# Design review: a minibinder against a Eubacteriales S-layer homology domain-containing protein

The target was an S-layer homology domain-containing protein from Eubacteriales.

Target sequence: TPLTREMLAVILWNLEGNPTPNDVTPFLDVTSDKYYANAIAWANENGIVAGYGDTFGVGDSITREQFAVMLYNYAQYQGYDVSVGEDTNILSYTDAFDISNYAYPAMQWACGAGIMSGNDDGTLNPQGKATRAEAATMLMNFCENIVKK

Starting binder: SLADEIKEEFEELMKFFPKVYRGLKDFGKLKALVYRFVAHRFRKRGIDDEELLERVTLEIAKRLYAQ

All structures and binding outcomes here were predicted in silico, not measured.

1. The first variant combined L13V, F17L and R36Y. Binder Leu13 had packed against target Phe97 and Tyr104, and binder Phe17 against Ile90, Leu91, Tyr104 and Gln108. Binder Arg36 had touched Phe97 and hydrogen-bonded to the target backbone at Leu91 and Tyr93. In silico, affinity declined sharply relative to the starting design, which remained the baseline. No reliable pose emerged. Smaller hydrophobic side chains and the loss of arginine's donors could both have contributed.

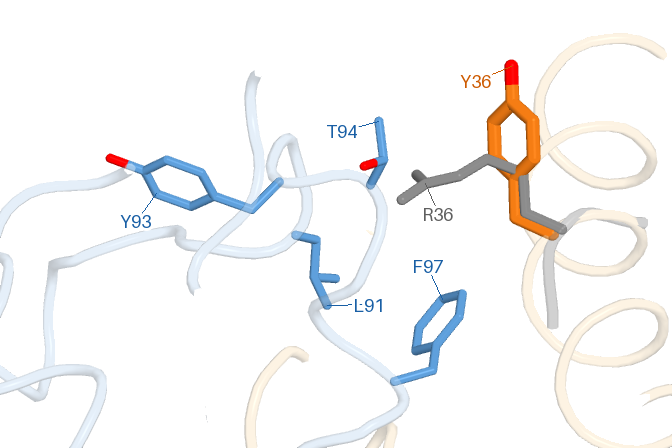
R36Y laid onto the baseline pose near target Leu91, Tyr93 and Phe97, with the old side chain gray, the new one orange and target residues blue. Only one of the repeated predictions is pictured each time, with dashes for its possible hydrogen bonds; only those that persist from model to model count as bonds in the text.

2. F16K, F17I and H40W came next. Binder Phe16 had rested on target Asn101, Tyr104 and Pro105, its backbone hydrogen-bonding to Gln108. Binder His40 had packed on target Phe97 and hydrogen-bonded to its backbone and to Asp98. Calculations indicated that the set strongly disfavored complex formation. The binder could not be placed with confidence, perhaps because two neighboring aromatic rings disappeared together.

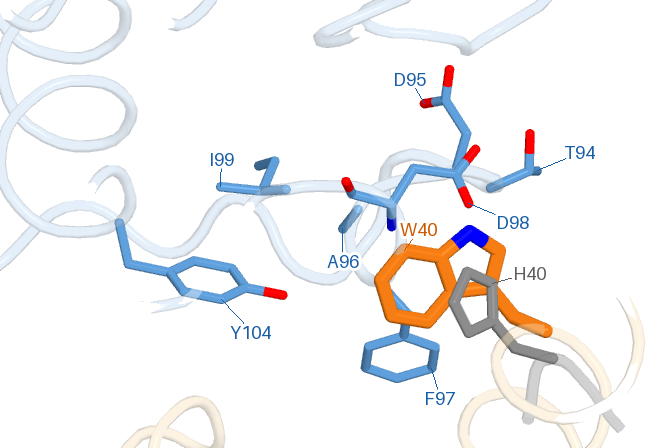
H40W laid onto the baseline pose near target Phe97 and Asp98.

3. F16W was joined by F37M and R41K. Binder Phe37 had packed on target Phe97, which binder Arg41 only grazed. The predicted effect was to weaken binding greatly. Trp16 kept its contacts except with target Asn101, Met37 and now binder Leu33 touched Phe97, and Lys41 made no steady contact. These modest shifts did not explain so large a drop.

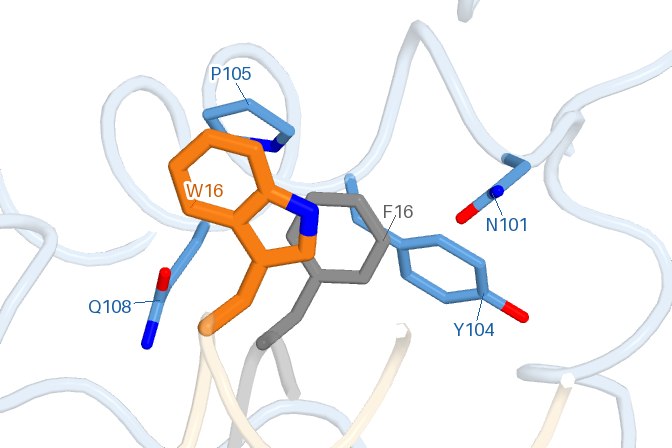
F16W beside target Asn101, Tyr104, Pro105 and Gln108.

4. F17Y, R36M and H40K altered the binder ring beside target Ile90 and Leu91 and both hydrogen-bond donors to the target backbone. Modelled recognition of the target was far poorer, with no dependable pose. Methionine cannot supply arginine's hydrogen bonds, a plausible but unisolated cause.

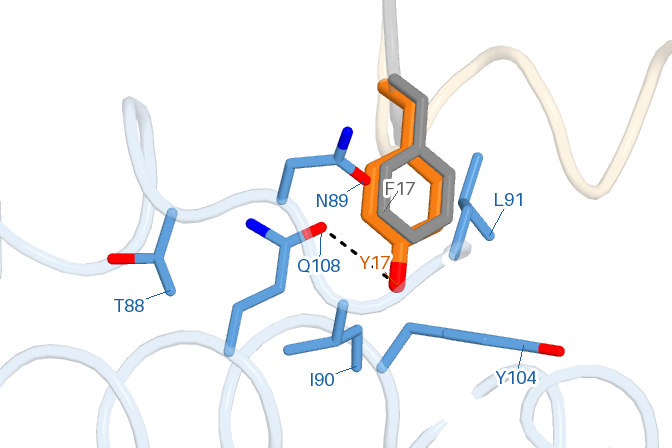
F17Y near target Ile90, Leu91, Tyr104 and Gln108.

5. L13Q, F17Y and F37Y changed three binder residues that packed around target Phe97 and Tyr104. Together they yielded a much looser predicted binder. The model found no convincing complex, possibly because several polar groups entered a greasy surface at once.

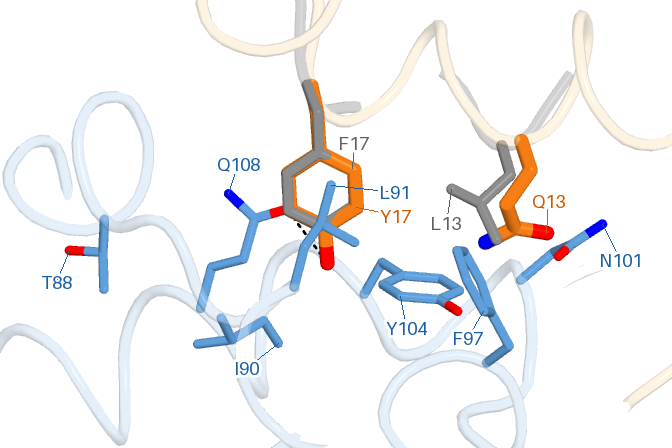
F17Y and L13Q near target Leu91, Phe97 and Tyr104.

6. F16E alone put a carboxylate in place of the binder ring lying on target Asn101, Tyr104 and Pro105. Computed affinity fell far below the baseline. Glu16 still touched Tyr104 and Pro105 but lost Asn101 and the hydrogen bond to Gln108, while binder Leu33 reached Phe97. A flexible, charged side chain probably covered this patch less well than a flat ring.

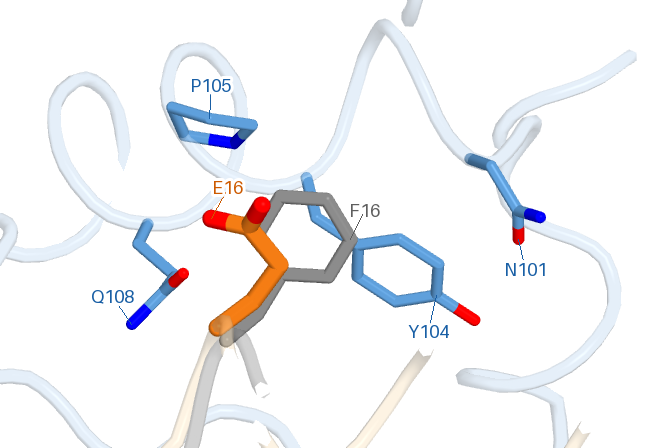
F16E beside target Asn101, Tyr104, Pro105 and Gln108.

7. K19Q replaced the binder lysine that formed a salt bridge with target Asp87. Calculations indicated that it disfavored complex formation. Neutral Gln19 only brushed Asp87, suggesting that the charge pair was useful.

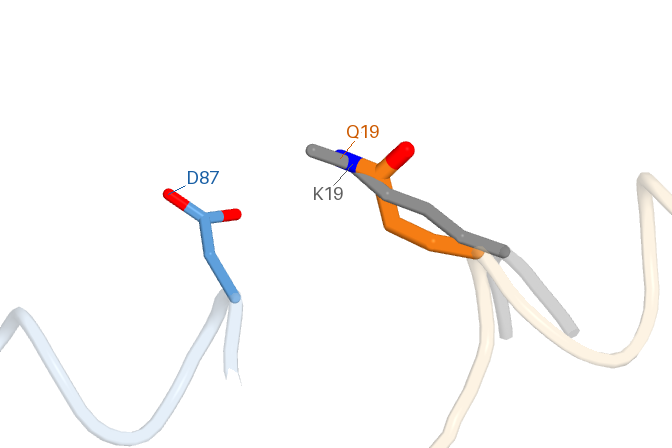
K19Q beside target Asp87.

8. F16R, K19L and F37Y changed the binder's partners for target Pro105, Asp87 and Phe97, respectively. The set was predicted to weaken binding. Arg16 packed only on target Tyr104 and Leu19 scarcely reached Asp87, while Tyr37 and binder Leu33 touched Phe97. The lost packing and salt bridge were likely costs, although the contacts did not explain why the drop was smaller than with F16E alone.

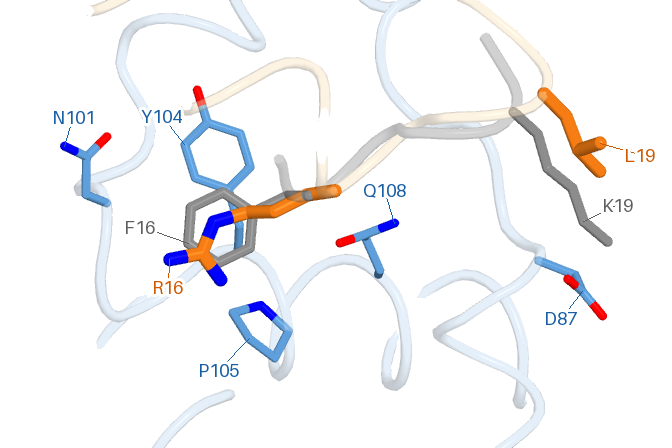
F16R and K19L near target Asp87, Tyr104 and Pro105.

9. E12F, K19P and F37L replaced binder Glu12, which skimmed target Asn101, along with the partner of Asp87 and a ring on Phe97. Predicted recognition was much poorer, and no trustworthy pose was found. Proline removed the charge and may have distorted the second helix, but any of the three could have mattered.

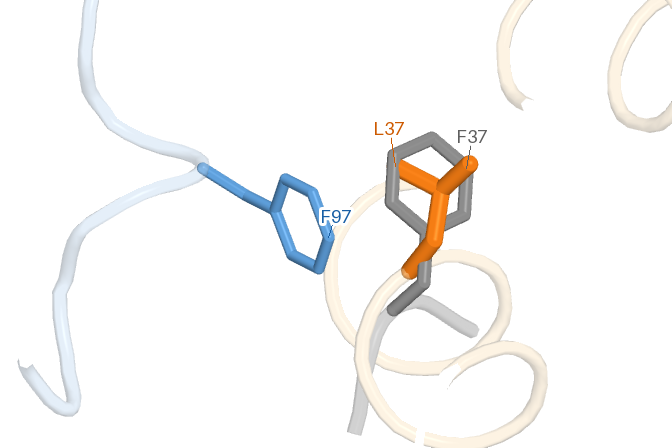
F37L beside target Phe97.

10. L58I changed a residue in the binder's fourth helix that had no steady target contact. It yielded a binder predicted to be about equivalent to the baseline, and was not kept. Ile58 also stayed off the interface, consistent with a conservative substitution away from the site.

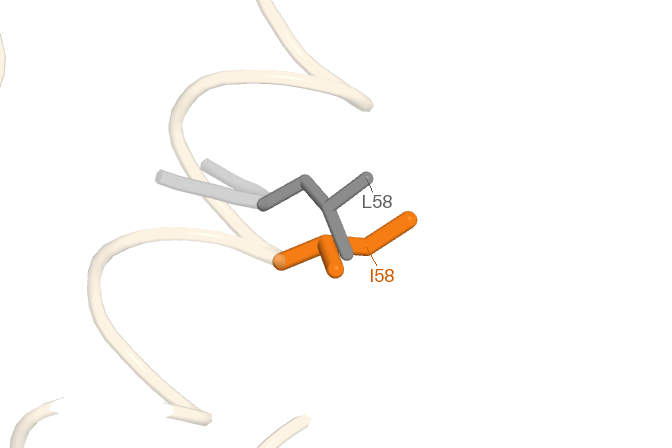
L58I, with no target residue close enough to be drawn.

11. F17N, K19N and F37M altered the binder's contacts with target Leu91, Asp87 and Phe97, among others. In silico, affinity dropped steeply, and the pose was uncertain. Giving up two rings and a salt bridge probably left too little to anchor the binder.

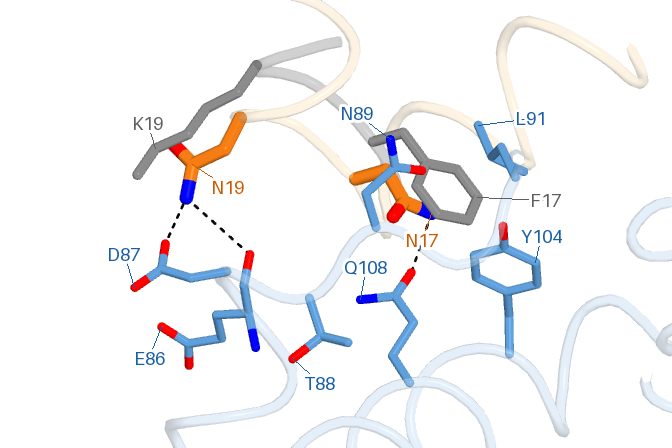
F17N and K19N near target Asp87, Leu91, Tyr104 and Gln108.

12. L13M replaced the binder leucine that lay against target Phe97 and Tyr104. Calculations found it roughly neutral toward complex formation, so the baseline stood. Met13 packed on the same two rings, apparently trading one hydrophobic contact for a similar one.

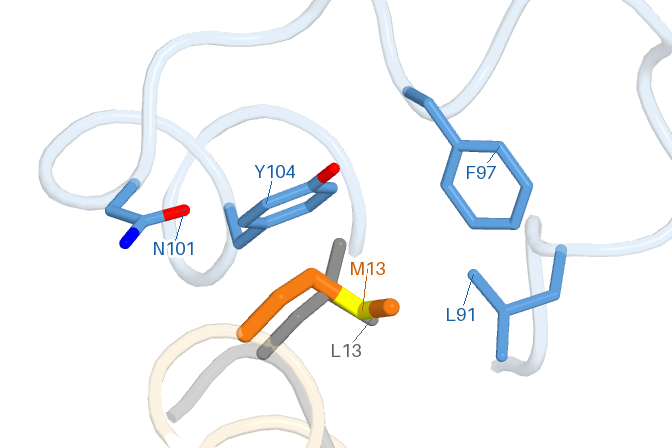
L13M near target Phe97 and Tyr104.

13. L13D put a short acidic side chain at that same position against target Phe97 and Tyr104. It was predicted to strengthen binding and became the new baseline. Asp13 left Phe97, kept packing on Tyr104, and hydrogen-bonded to target Asn101 and Tyr104. Binder Met14 and Leu33 now touched Phe97 and binder Val20 reached Leu91, although Phe16 lost its hydrogen bond to target Gln108. Leucine had apparently left two polar groups unpaired, and aspartate could engage both while neighbors covered Phe97.

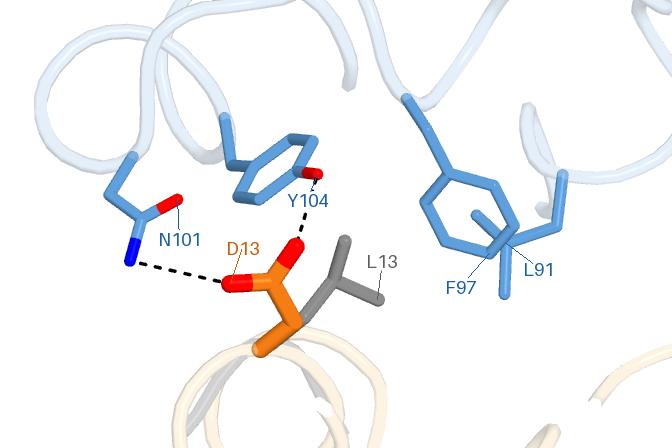
L13D near target Phe97, Asn101 and Tyr104.

14. D13E, M14P and L33N were made on that baseline. Binder Asp13 had bonded to target Asn101 and Tyr104, Met14 had packed on Leu91 and Phe97, and Leu33 on Phe97. Modelled recognition was far poorer, with no credible pose, and the variant was dropped. A longer acid, a helix-breaking proline and a polar group beside Phe97 were all possible causes.

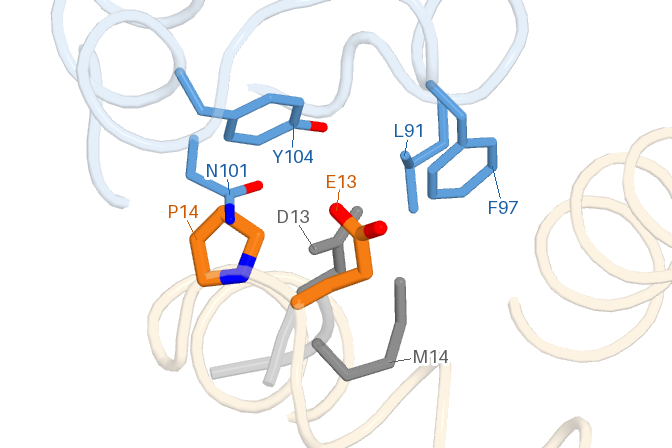
D13E and M14P near target Leu91, Phe97, Asn101 and Tyr104.

15. D13N was combined with V20Y and H40N. Besides the Asp13 hydrogen bonds, this involved binder Val20, on target Asn89 and Leu91, and His40, on target Phe97 and Asp98. The set yielded a tighter predicted binder, and all three substitutions were carried forward. Asn13 kept both hydrogen bonds, so they did not require a charge. Tyr20 touched the same residues as valine, perhaps covering them more broadly. Asn40 still packed on Phe97 and bonded to Asp98, but lost the Phe97 backbone bond and the packing on Asp98. Binder Met14 also left target Leu91. No single substitution could be credited.

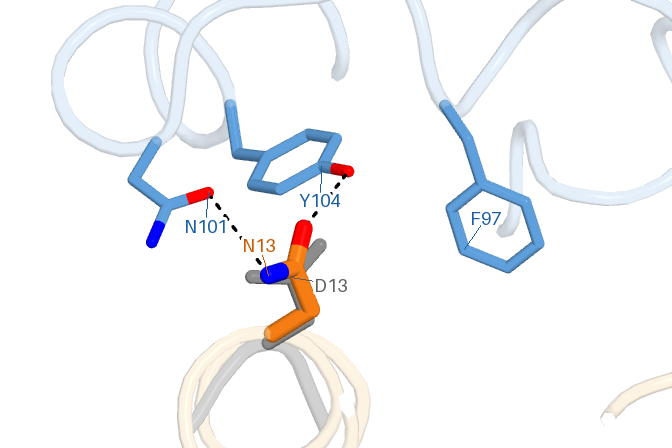
D13N near target Phe97, Asn101 and Tyr104.

16. F16L replaced the binder ring on target Asn101, Tyr104 and Pro105 with a smaller hydrophobic group. Computed affinity declined sharply from the new baseline. Leu16 missed Pro105, and binder Arg36 lost its bond to the target Tyr93 backbone. New packing by binder Asn13 on Phe97, and by Met14 and Leu33 on Leu91, did not compensate. Hydrophobicity alone seemed insufficient, pointing to phenylalanine's particular shape.

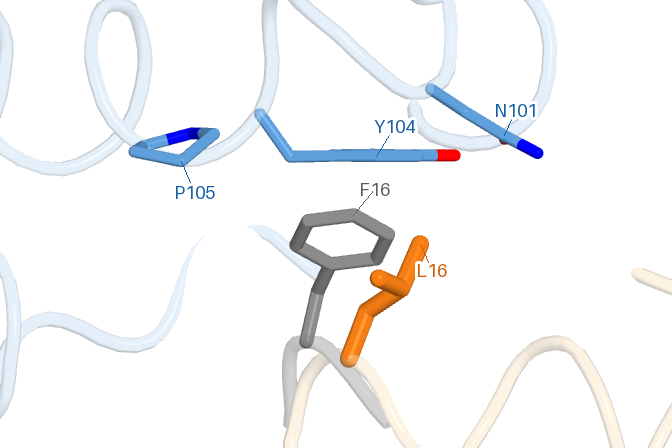
F16L beside target Asn101, Tyr104 and Pro105.

17. F37L alone replaced the binder ring packed on target Phe97. Calculations indicated that it strongly disfavored complex formation, and it was discarded. No reliable pose remained, suggesting that the aromatic contact, or the ring's support of the binder's fold, was important.

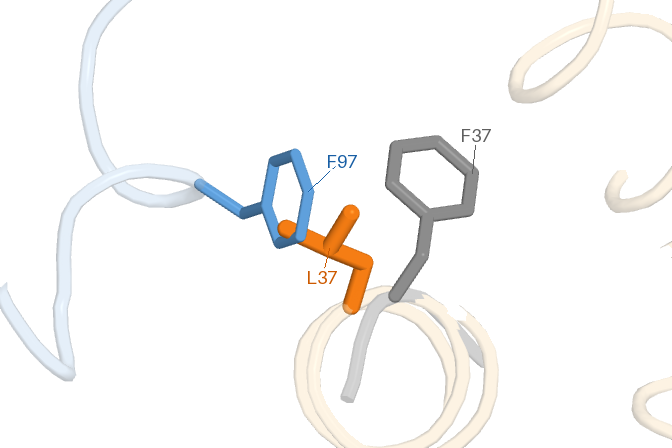
F37L laid onto the baseline pose beside target Phe97.

The best design was variant 15, which differed from the start by L13N, V20Y and H40N. It had a confidently modelled interface and far better predicted binding than the starting binder.

Final binder: SLADEIKEEFEENMKFFPKYYRGLKDFGKLKALVYRFVANRFRKRGIDDEELLERVTLEIAKRLYAQ

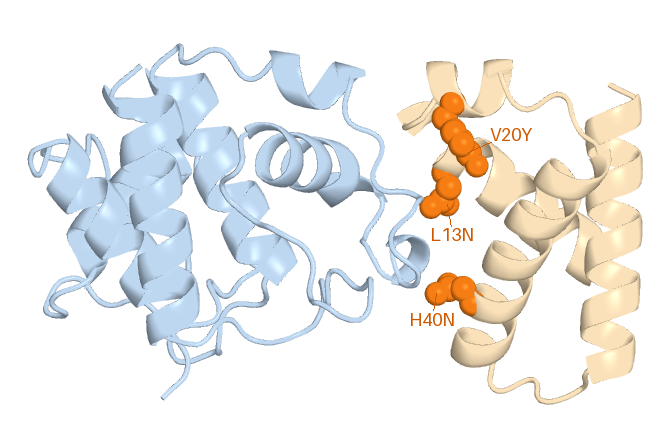
The final complex, with the target pale blue, the binder pale orange and side chains that differ from the start as orange spheres.

The predictions favored a binder that covered target Leu91, Phe97, Tyr104 and Pro105 with hydrophobic side chains while pairing the nearby polar groups. Single substitutions supported phenylalanine at binder positions 16 and 37, a positive charge at 19 facing target Asp87, and a short polar residue at 13 bonding to target Asn101 and Tyr104. Aspartate served there, as did asparagine in the best design. The longer glutamine and glutamate appeared only in poorly ranked combinations.

Binder Phe17, on target Ile90, Leu91, Tyr104 and Gln108, and Arg36, bonding to the target backbone, also looked worth keeping. Every variant that changed either lost a reliable pose, though neither was changed alone. Binder Met14 and Leu33 helped cover target Phe97, while Tyr20 on Asn89 and Leu91 and Asn40 on Phe97 and Asp98 were supported only as part of a set. The predictions argued against replacing the phenylalanines at 16, 17 and 37, neutralizing Lys19 and, less certainly, putting proline into the interface helices.